# Helical minibinder recognition of a GYD domain protein

The site on this GYD domain protein, from unclassified Betaproteobacteria, posed a mixed chemical problem. Nonpolar side chains lay among charged groups and exposed backbone, so a binder had to cover greasy surface without depriving nearby polar atoms of partners. Every structure and binding effect described here came from computation, not measurement.

Target sequence: MAKYLIVATYTADGMKGVLREGGSARRSTIADIVKNLDGSLEAFYFAFGVNDVYSIVDLPDNVTAAAMAMHISAAGMCRCDVTALLTPEEIDKSARTKMWFRPPGA

Starting binder, 78 residues: SSEREKLSEAELDDFIEALDEAGERYQRDDGSPEDRRAAAFFFRKNLQRLVRERELSDDQVSRLREGFERFVEKILSS

Predicted starting complex, target first:
Amino acid sequence: MAKYLIVATYTADGMKGVLREGGSARRSTIADIVKNLDGSLEAFYFAFGVNDVYSIVDLPDNVTAAAMAMHISAAGMCRCDVTALLTPEEIDKSARTKMWFRPPGA
Amino acid sequence: SSEREKLSEAELDDFIEALDEAGERYQRDDGSPEDRRAAAFFFRKNLQRLVRERELSDDQVSRLREGFERFVEKILSS
């Protein structure tokens, strides 16, 4: 499982959908989609500012995250960006990972 | 970005209908004043984005603004 930040901005059609169904129903729809992808919805917030939704999902892998993003975009409801997230513990593990490389300019 | 897409009369009417429906739903719900104000801010910025990204006539902008004002009145008066 990995964590992903999904940031979305609604199109007119997406906004109209939120007006009609409400924010709680929209959150439930996204939670069901993520569950069907063998994941879970960790956080979902509507936002002021330039973007409309900030959410964090747990999904099995990057291919699954890409599939979700492609489906959301193809539906025409929003424009979205997906960013893979790392926990502090994963950063600790990365710092301990040994690598063989030649430093640039050395 | 190139050319903005015009907003059709059907799209405008459907959007205004969605605003009216949402306003009626907020009147039925016992949401906090903070929640209702937050909803007004959220939908206002999205309508402003619609006006920026699509080509609307002055009449369409006025009708959209009037629809939004009805929405705000409904949710702040409940």

The binder's first helix faced the target's helical stretch around Lys16, Leu19 and Arg20, while its second reached target Met15, Asp52 and the loop from Ala47 to Asn51. A script chose the swaps, all in the binder. Each mutant was built on and compared with the template, the best design so far, and its swaps were carried forward only if it became the new template.

## Mutant 1

With p.Arg25Glu, p.Lys45Met and p.Leu50Met, predicted binding was far weaker, and no reliable complex emerged. Binder Lys45 had hydrogen-bonded to the backbone of target Ala47, Gly49 and Asn51 and paired with target Asp52, which methionine cannot do. Glutamate likewise could not replace Arg25 as a donor to the backbone of target Leu19 and Arg20. Binder Leu50 had only grazed the target.

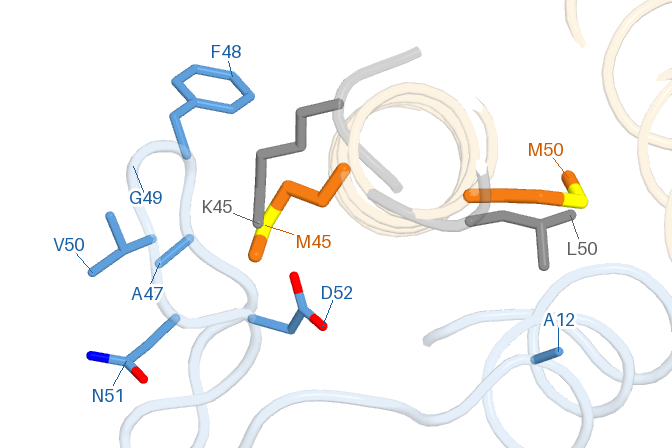
p.Lys45Met and p.Leu50Met laid onto the template's pose near target Ala12 and Ala47 to Asp52, with old side chains gray, new ones orange and target residues blue. Each close-up shows one of several predicted models, with close polar atoms joined by dashes; the text follows the consensus of the predictions, so the two can differ.

## Mutant 2

The swaps p.Leu19Phe, p.Gly31Ala and p.Phe41Ile gave stronger predicted binding, and this mutant became the template. Binder Phe19 still rested on target Leu19, Ile41 still met target Phe48, and position 31 stayed out of contact. A few packing contacts elsewhere disappeared, so the contacts did not explain the gain.

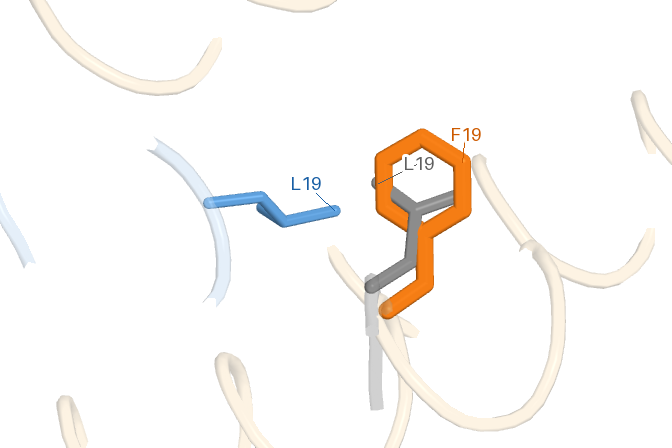
p.Leu19Phe beside target Leu19.

## Mutant 3

A mutant carrying p.Ala10Arg, p.Arg37Val and p.Glu55Ala was predicted to bind more weakly. None of these positions touched the target steadily before or after, and binder Phe19 even gained packing on target Met15. The interface offered no clear cause.

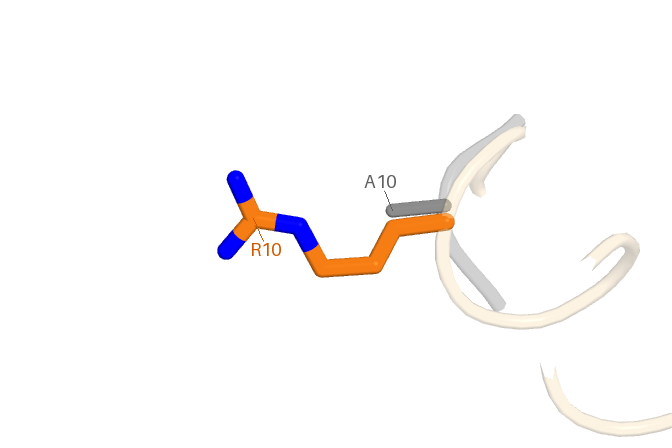
p.Ala10Arg, with no target residue close enough to draw.

## Mutant 4

Combining p.Asn46Gln and p.Glu53Ala weakened predicted binding. Glutamine kept asparagine's packing on target Met15 and hydrogen bond to target Asp52, but alanine gave up the salt bridge to target Arg79. Binder Lys45 also slipped off target Phe48. Either loss may have contributed.

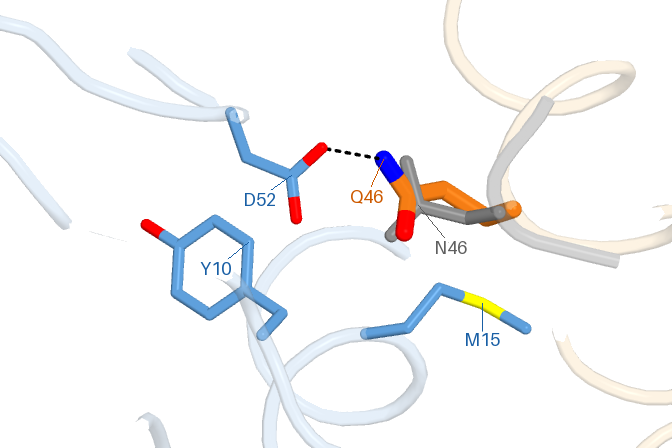
p.Asn46Gln near target Tyr10, Met15 and Asp52.

## Mutant 5

After p.Phe42Ile and p.Arg49Lys, predicted binding was much weaker, with no dependable binding geometry. Binder Phe42 had lain against target Tyr10, Phe46 and Asp52, while Arg49 had linked the target's Tyr10 backbone and Asp52. Isoleucine lacks the broad ring, and lysine keeps the charge without arginine's spread of hydrogen-bond donors.

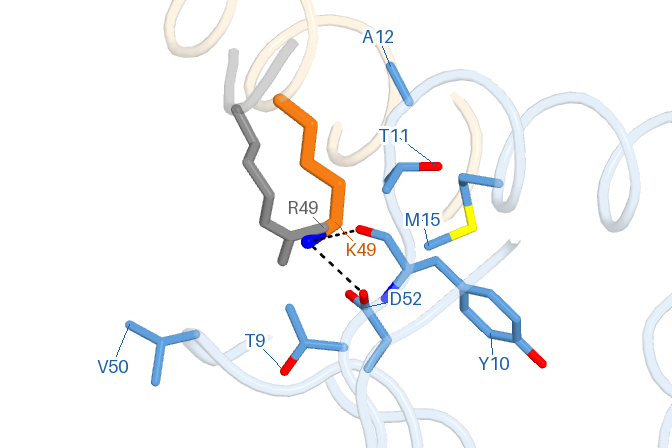
p.Arg49Lys near target Thr9, Tyr10, Val50 and Asp52.

## Mutant 6

The combination of p.Phe42Trp, p.Lys45Ile and p.Arg49Thr was predicted to bind far more weakly and could not be placed reliably. It removed both binder cations that had paired with target Asp52, probably leaving that carboxylate poorly compensated. Whether the larger ring at position 42 could fit remained unresolved.

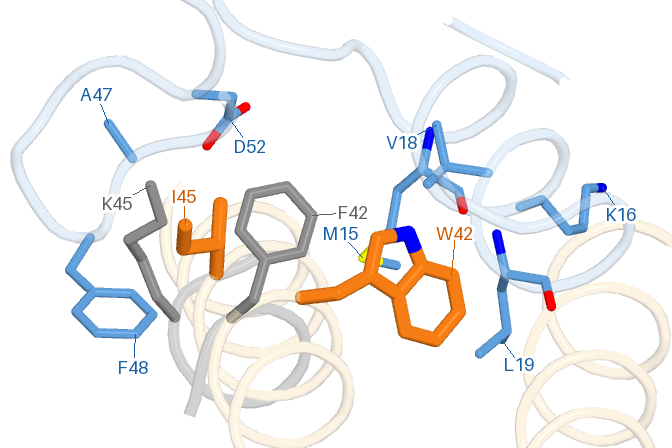
p.Lys45Ile and p.Phe42Trp laid onto the template's pose near target Met15, Phe48 and Asp52.

## Mutant 7

For p.Glu21Trp with p.Phe71Val, predicted binding fell sharply and the docking became uncertain. Tryptophan could not reproduce binder Glu21's salt bridge to target Arg20. Valine shortened a third-helix side chain that had reached target Leu19 and may also have supported the binder's own core.

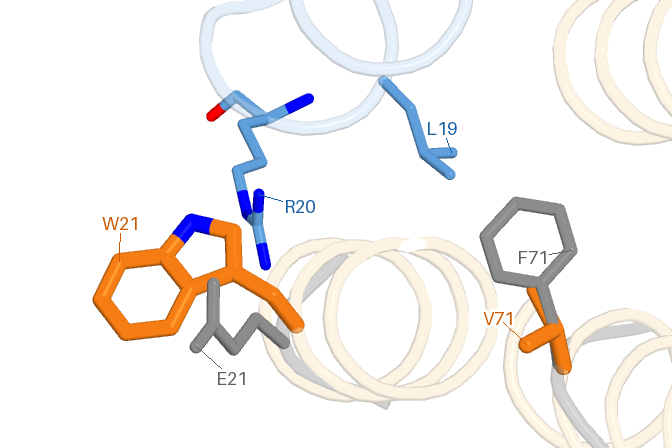
p.Glu21Trp and p.Phe71Val laid onto the template's pose beside target Leu19 and Arg20.

## Mutant 8

Introducing p.Asp14Leu and p.Lys45Glu made predicted binding far weaker, leaving no credible arrangement of the chains. Binder Asp14 had paired with target Lys16 and Arg20, which leucine cannot do. Glutamate at position 45 would bring negative charge to target Asp52 and the loop's backbone oxygens, a probable repulsion where lysine had been complementary.

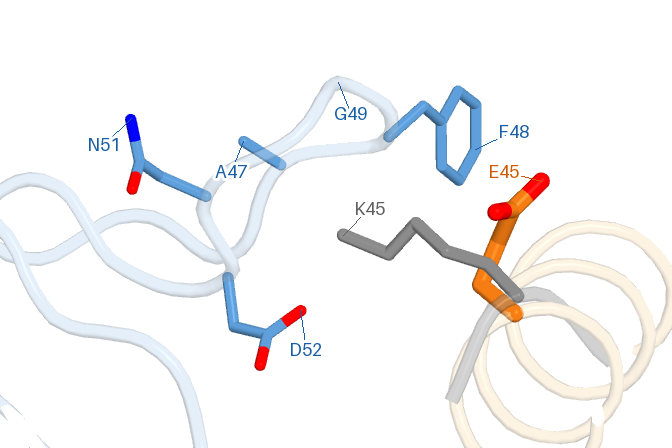
p.Lys45Glu laid onto the template's pose near target Ala47, Phe48, Gly49, Asn51 and Asp52.

## Mutant 9

With p.Glu21Asp and p.Lys45Pro, the binder was predicted to bind much more weakly. Proline retained packing on target Phe48 but lost all of lysine's polar contacts, and may have strained the helix. The shorter Asp21 no longer reached target Arg20, which also lost its salt bridge to binder Asp14.

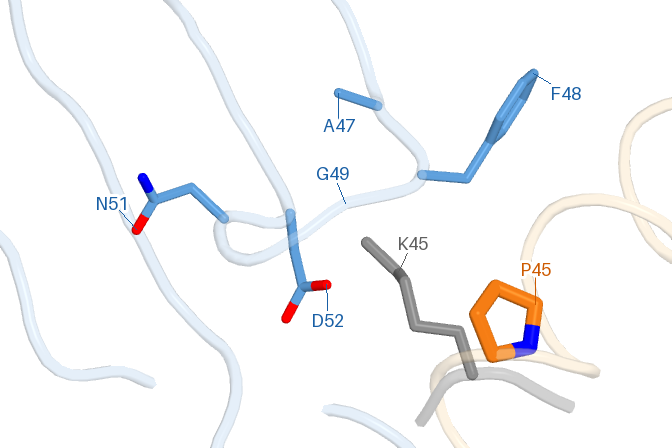
p.Lys45Pro against the target's Ala47 to Asp52 segment.

## Mutant 10

Together, p.Glu21Phe, p.Ala22Glu and p.Phe42Met gave far weaker predicted binding and no trustworthy complex. The swaps removed an acidic partner of target Arg20, put a charge where alanine had touched target Leu19, and replaced the ring against target Tyr10 and Phe46 with a flexible chain. Any of these could have been costly.

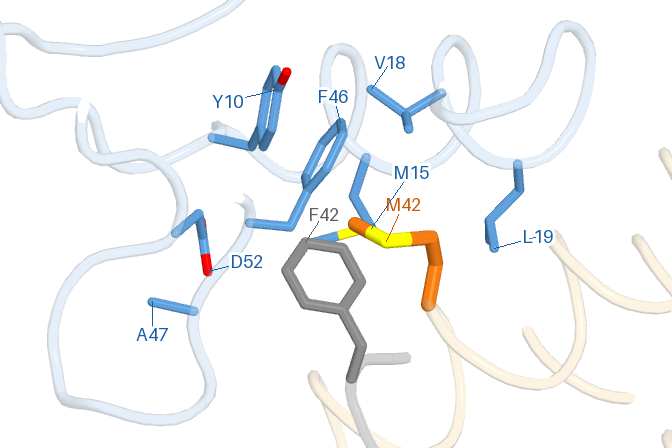
p.Phe42Met near target Tyr10, Met15, Phe46 and Asp52.

## Mutant 11

The pair p.Arg25Val and p.Glu69Gln was predicted to bind more weakly. Valine only brushed target Arg20 and Glu21, abandoning arginine's hydrogen bonds to the backbone at the end of the target helix. Binder Tyr26 found new contacts with target Gly22 and Gly23, apparently too little compensation, while Asp14 lost its bridge to target Arg20. Position 69 made no lasting contact.

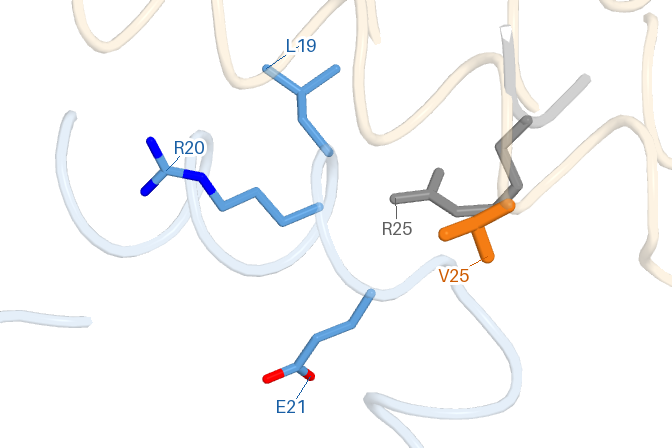
p.Arg25Val near target Leu19, Arg20 and Glu21.

## Mutant 12

With p.Phe15Leu and p.Asn46Val, the binder was predicted to bind more tightly and became the template. Leucine touched target Ala12, Met15 and Lys16 more lightly than phenylalanine had. Valine kept the packing on target Met15 but dropped the hydrogen bond to Asp52.

Smaller nonpolar side chains may have let the helices settle differently. Binder Ala18 regained target Leu19, Phe42 reached target Ala47, and Glu17 replaced Asp14 in pairing with target Arg20. Neither swap could be credited alone.

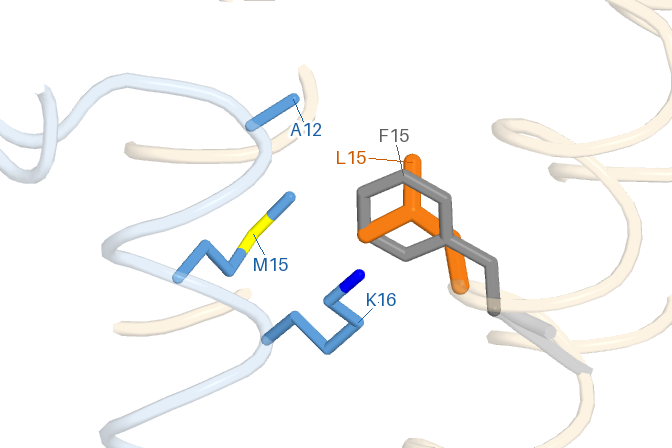
p.Phe15Leu near target Ala12, Met15 and Lys16.

## Mutant 13

The swaps p.Phe43Tyr and p.Arg49Tyr left predicted binding far weaker and the binder's placement uncertain. Binder Phe43 had packed on target Met15, Val18 and Leu19, a nonpolar patch probably ill suited to a hydroxyl. Tyrosine at position 49 could not supply arginine's salt bridge to target Asp52.

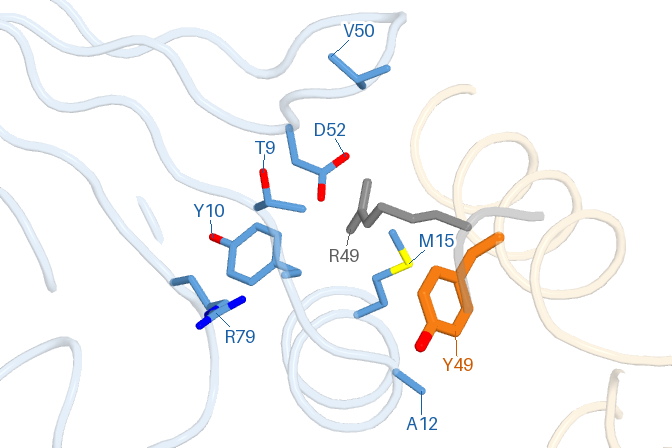
p.Arg49Tyr near target Thr9, Tyr10, Asp52 and Arg79.

## Mutant 14

Predicted binding with p.Lys45Gln and p.Glu53Gln was weaker. Binder Gln45 still hydrogen-bonded to target Asp52 and the Ala47 and Gly49 backbone, but lost the Asn51 bond and the salt bridge. Gln53 let go of target Arg79, and binder Arg49 lost the target's Tyr10 backbone. Neutral amides seemed incomplete substitutes for the charges.

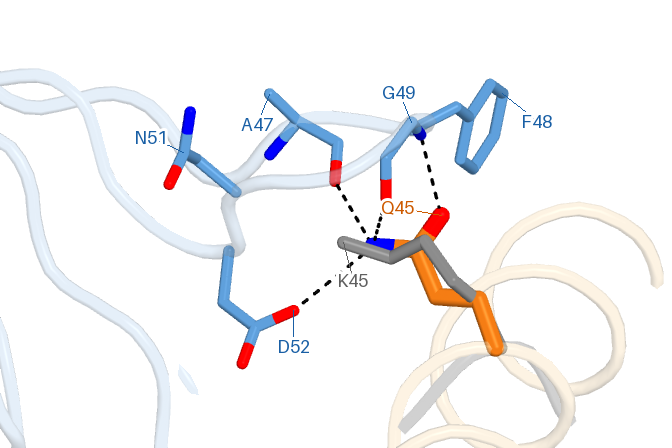
p.Lys45Gln near target Ala47, Gly49, Asn51 and Asp52.

## Mutant 15

A mutant with p.Asp14Trp and p.Ala22Trp was predicted to bind far more weakly and yielded no convincing complex. Tryptophan could not preserve binder Asp14's salt bridge to target Lys16. At position 22, where a methyl group had already reached target Leu19, an indole probably caused crowding.

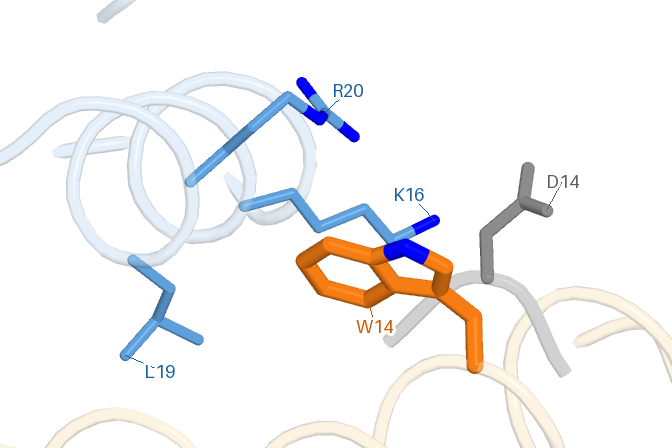
p.Asp14Trp near target Lys16, Leu19 and Arg20.

## Mutant 16

Exchanging three nonpolar residues through p.Phe19Leu, p.Ile41Met and p.Phe43Leu greatly weakened predicted binding. Binder positions 19 and 41 kept their partners, target Leu19 and Phe48. Binder Leu43 held target Met15 and Leu19 but lost Val18. Poorer filling of that patch was plausible, although one lost contact hardly explained so large a decline.

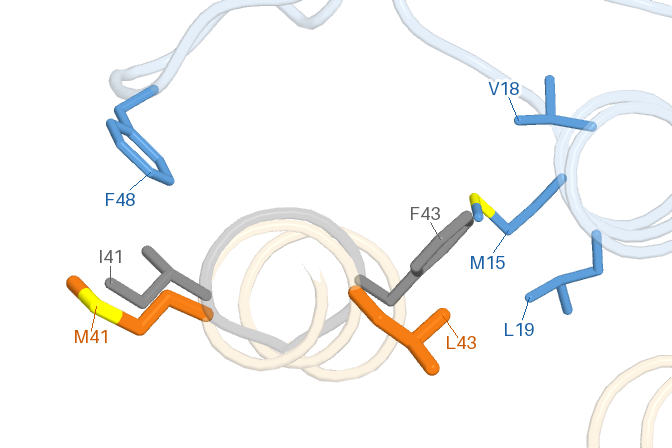
p.Phe43Leu and p.Ile41Met near target Met15, Val18, Leu19 and Phe48.

## Mutant 17

With p.Arg25Asn, p.Val46Gln and p.Glu69Gln, predicted binding was much weaker. Asparagine merely grazed target Arg20, apparently too short for arginine's backbone hydrogen bonds. Binder Gln46 restored a hydrogen bond to target Asp52, but Phe42 lost target Ala47 and Lys45 lost target Phe48. Position 69 again stayed clear of the interface.

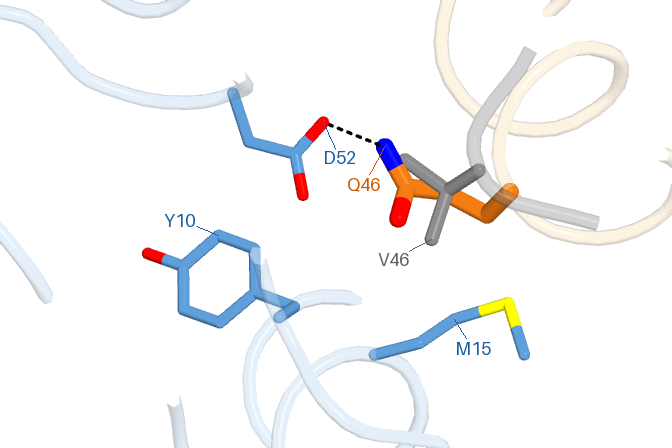
p.Val46Gln near target Tyr10, Met15 and Asp52.

## Mutant 18

The swaps p.Ala10Arg and p.Val51Ile strengthened predicted binding, giving a new template. Binder Arg10 approached the like charge of target Lys16, and position 51 remained out of contact, so neither offered a direct explanation. Binder Asp14 and Leu15 gained packing on target Lys16 and Ala12, respectively, suggesting an indirect adjustment. Since Arg10 had also appeared in mutant 3, its own value stayed uncertain.

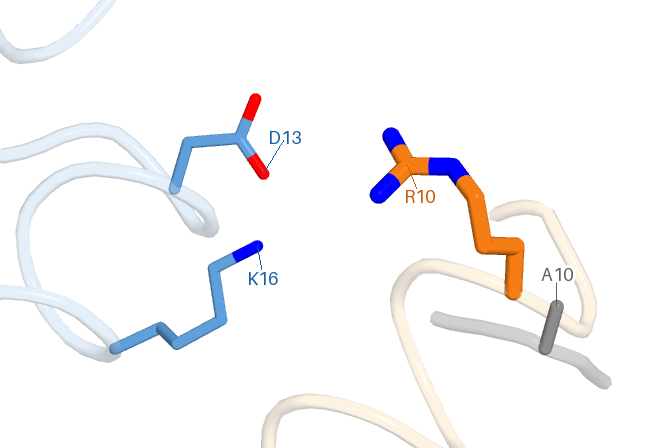
p.Ala10Arg near target Asp13 and Lys16.

## Mutant 19

With p.Asp29Ser and p.Asp58Pro, predicted binding was essentially unchanged, and the template was retained. Neither the loop position 29 nor position 58 in the third helix touched the target steadily, before or after, consistent with the neutral result.

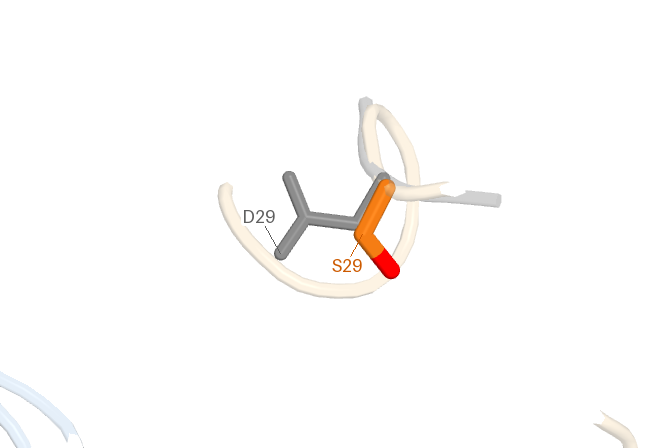
p.Asp29Ser, with no target residue near enough to draw.

## The resulting binder

The best design was mutant 18, which accumulated p.Ala10Arg, p.Phe15Leu, p.Leu19Phe, p.Gly31Ala, p.Phe41Ile, p.Asn46Val and p.Val51Ile. It was predicted to bind far more tightly than the starting binder, with a confidently modelled interface.

Final sequence: SSEREKLSERELDDLIEAFDEAGERYQRDDASPEDRRAAAIFFRKVLQRLIRERELSDDQVSRLREGFERFVEKILSS

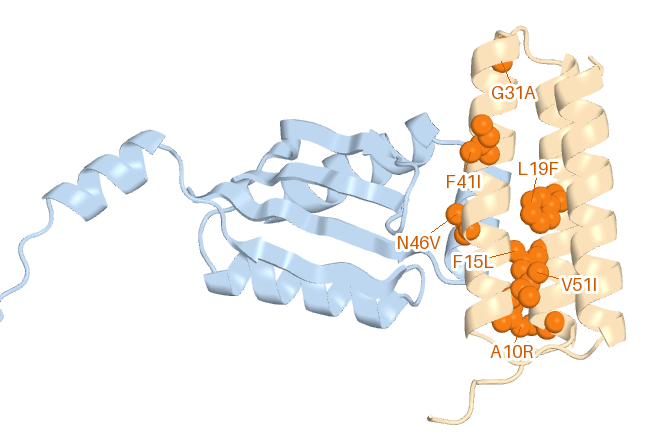
The final complex, with the target pale blue, the binder pale orange and side chains that differ from the start as orange spheres.

## What the target wanted

Because swaps always came in groups, these preferences were inferences. The predictions favored long cations at binder positions 45 and 49, with lysine engaging the target's loop backbone and both lysine and arginine pairing with target Asp52. They also favored binder Arg25 against the backbone of target Leu19 and Arg20, and acids facing the target's bases: Asp14 for Lys16, Glu17 and Glu21 for Arg20, and Glu53 for Arg79.

For nonpolar packing, the predictions favored binder Phe42 against target Tyr10 and Phe46, and Phe43 across target Met15, Val18 and Leu19. Binder Phe19, Phe71 and the small Ala18 and Ala22 surrounded target Leu19. Modest aliphatic side chains suited the remainder, with binder Leu15, Val46 and Leu50 on target Met15 and Ile41 on target Phe48.

The predictions argued against neutralizing or reversing the paired charges, shortening binder Arg25, replacing Phe42 or Phe43, and putting bulk or charge at position 22. They favored keeping the charged contacts while adjusting the nonpolar side chains around them.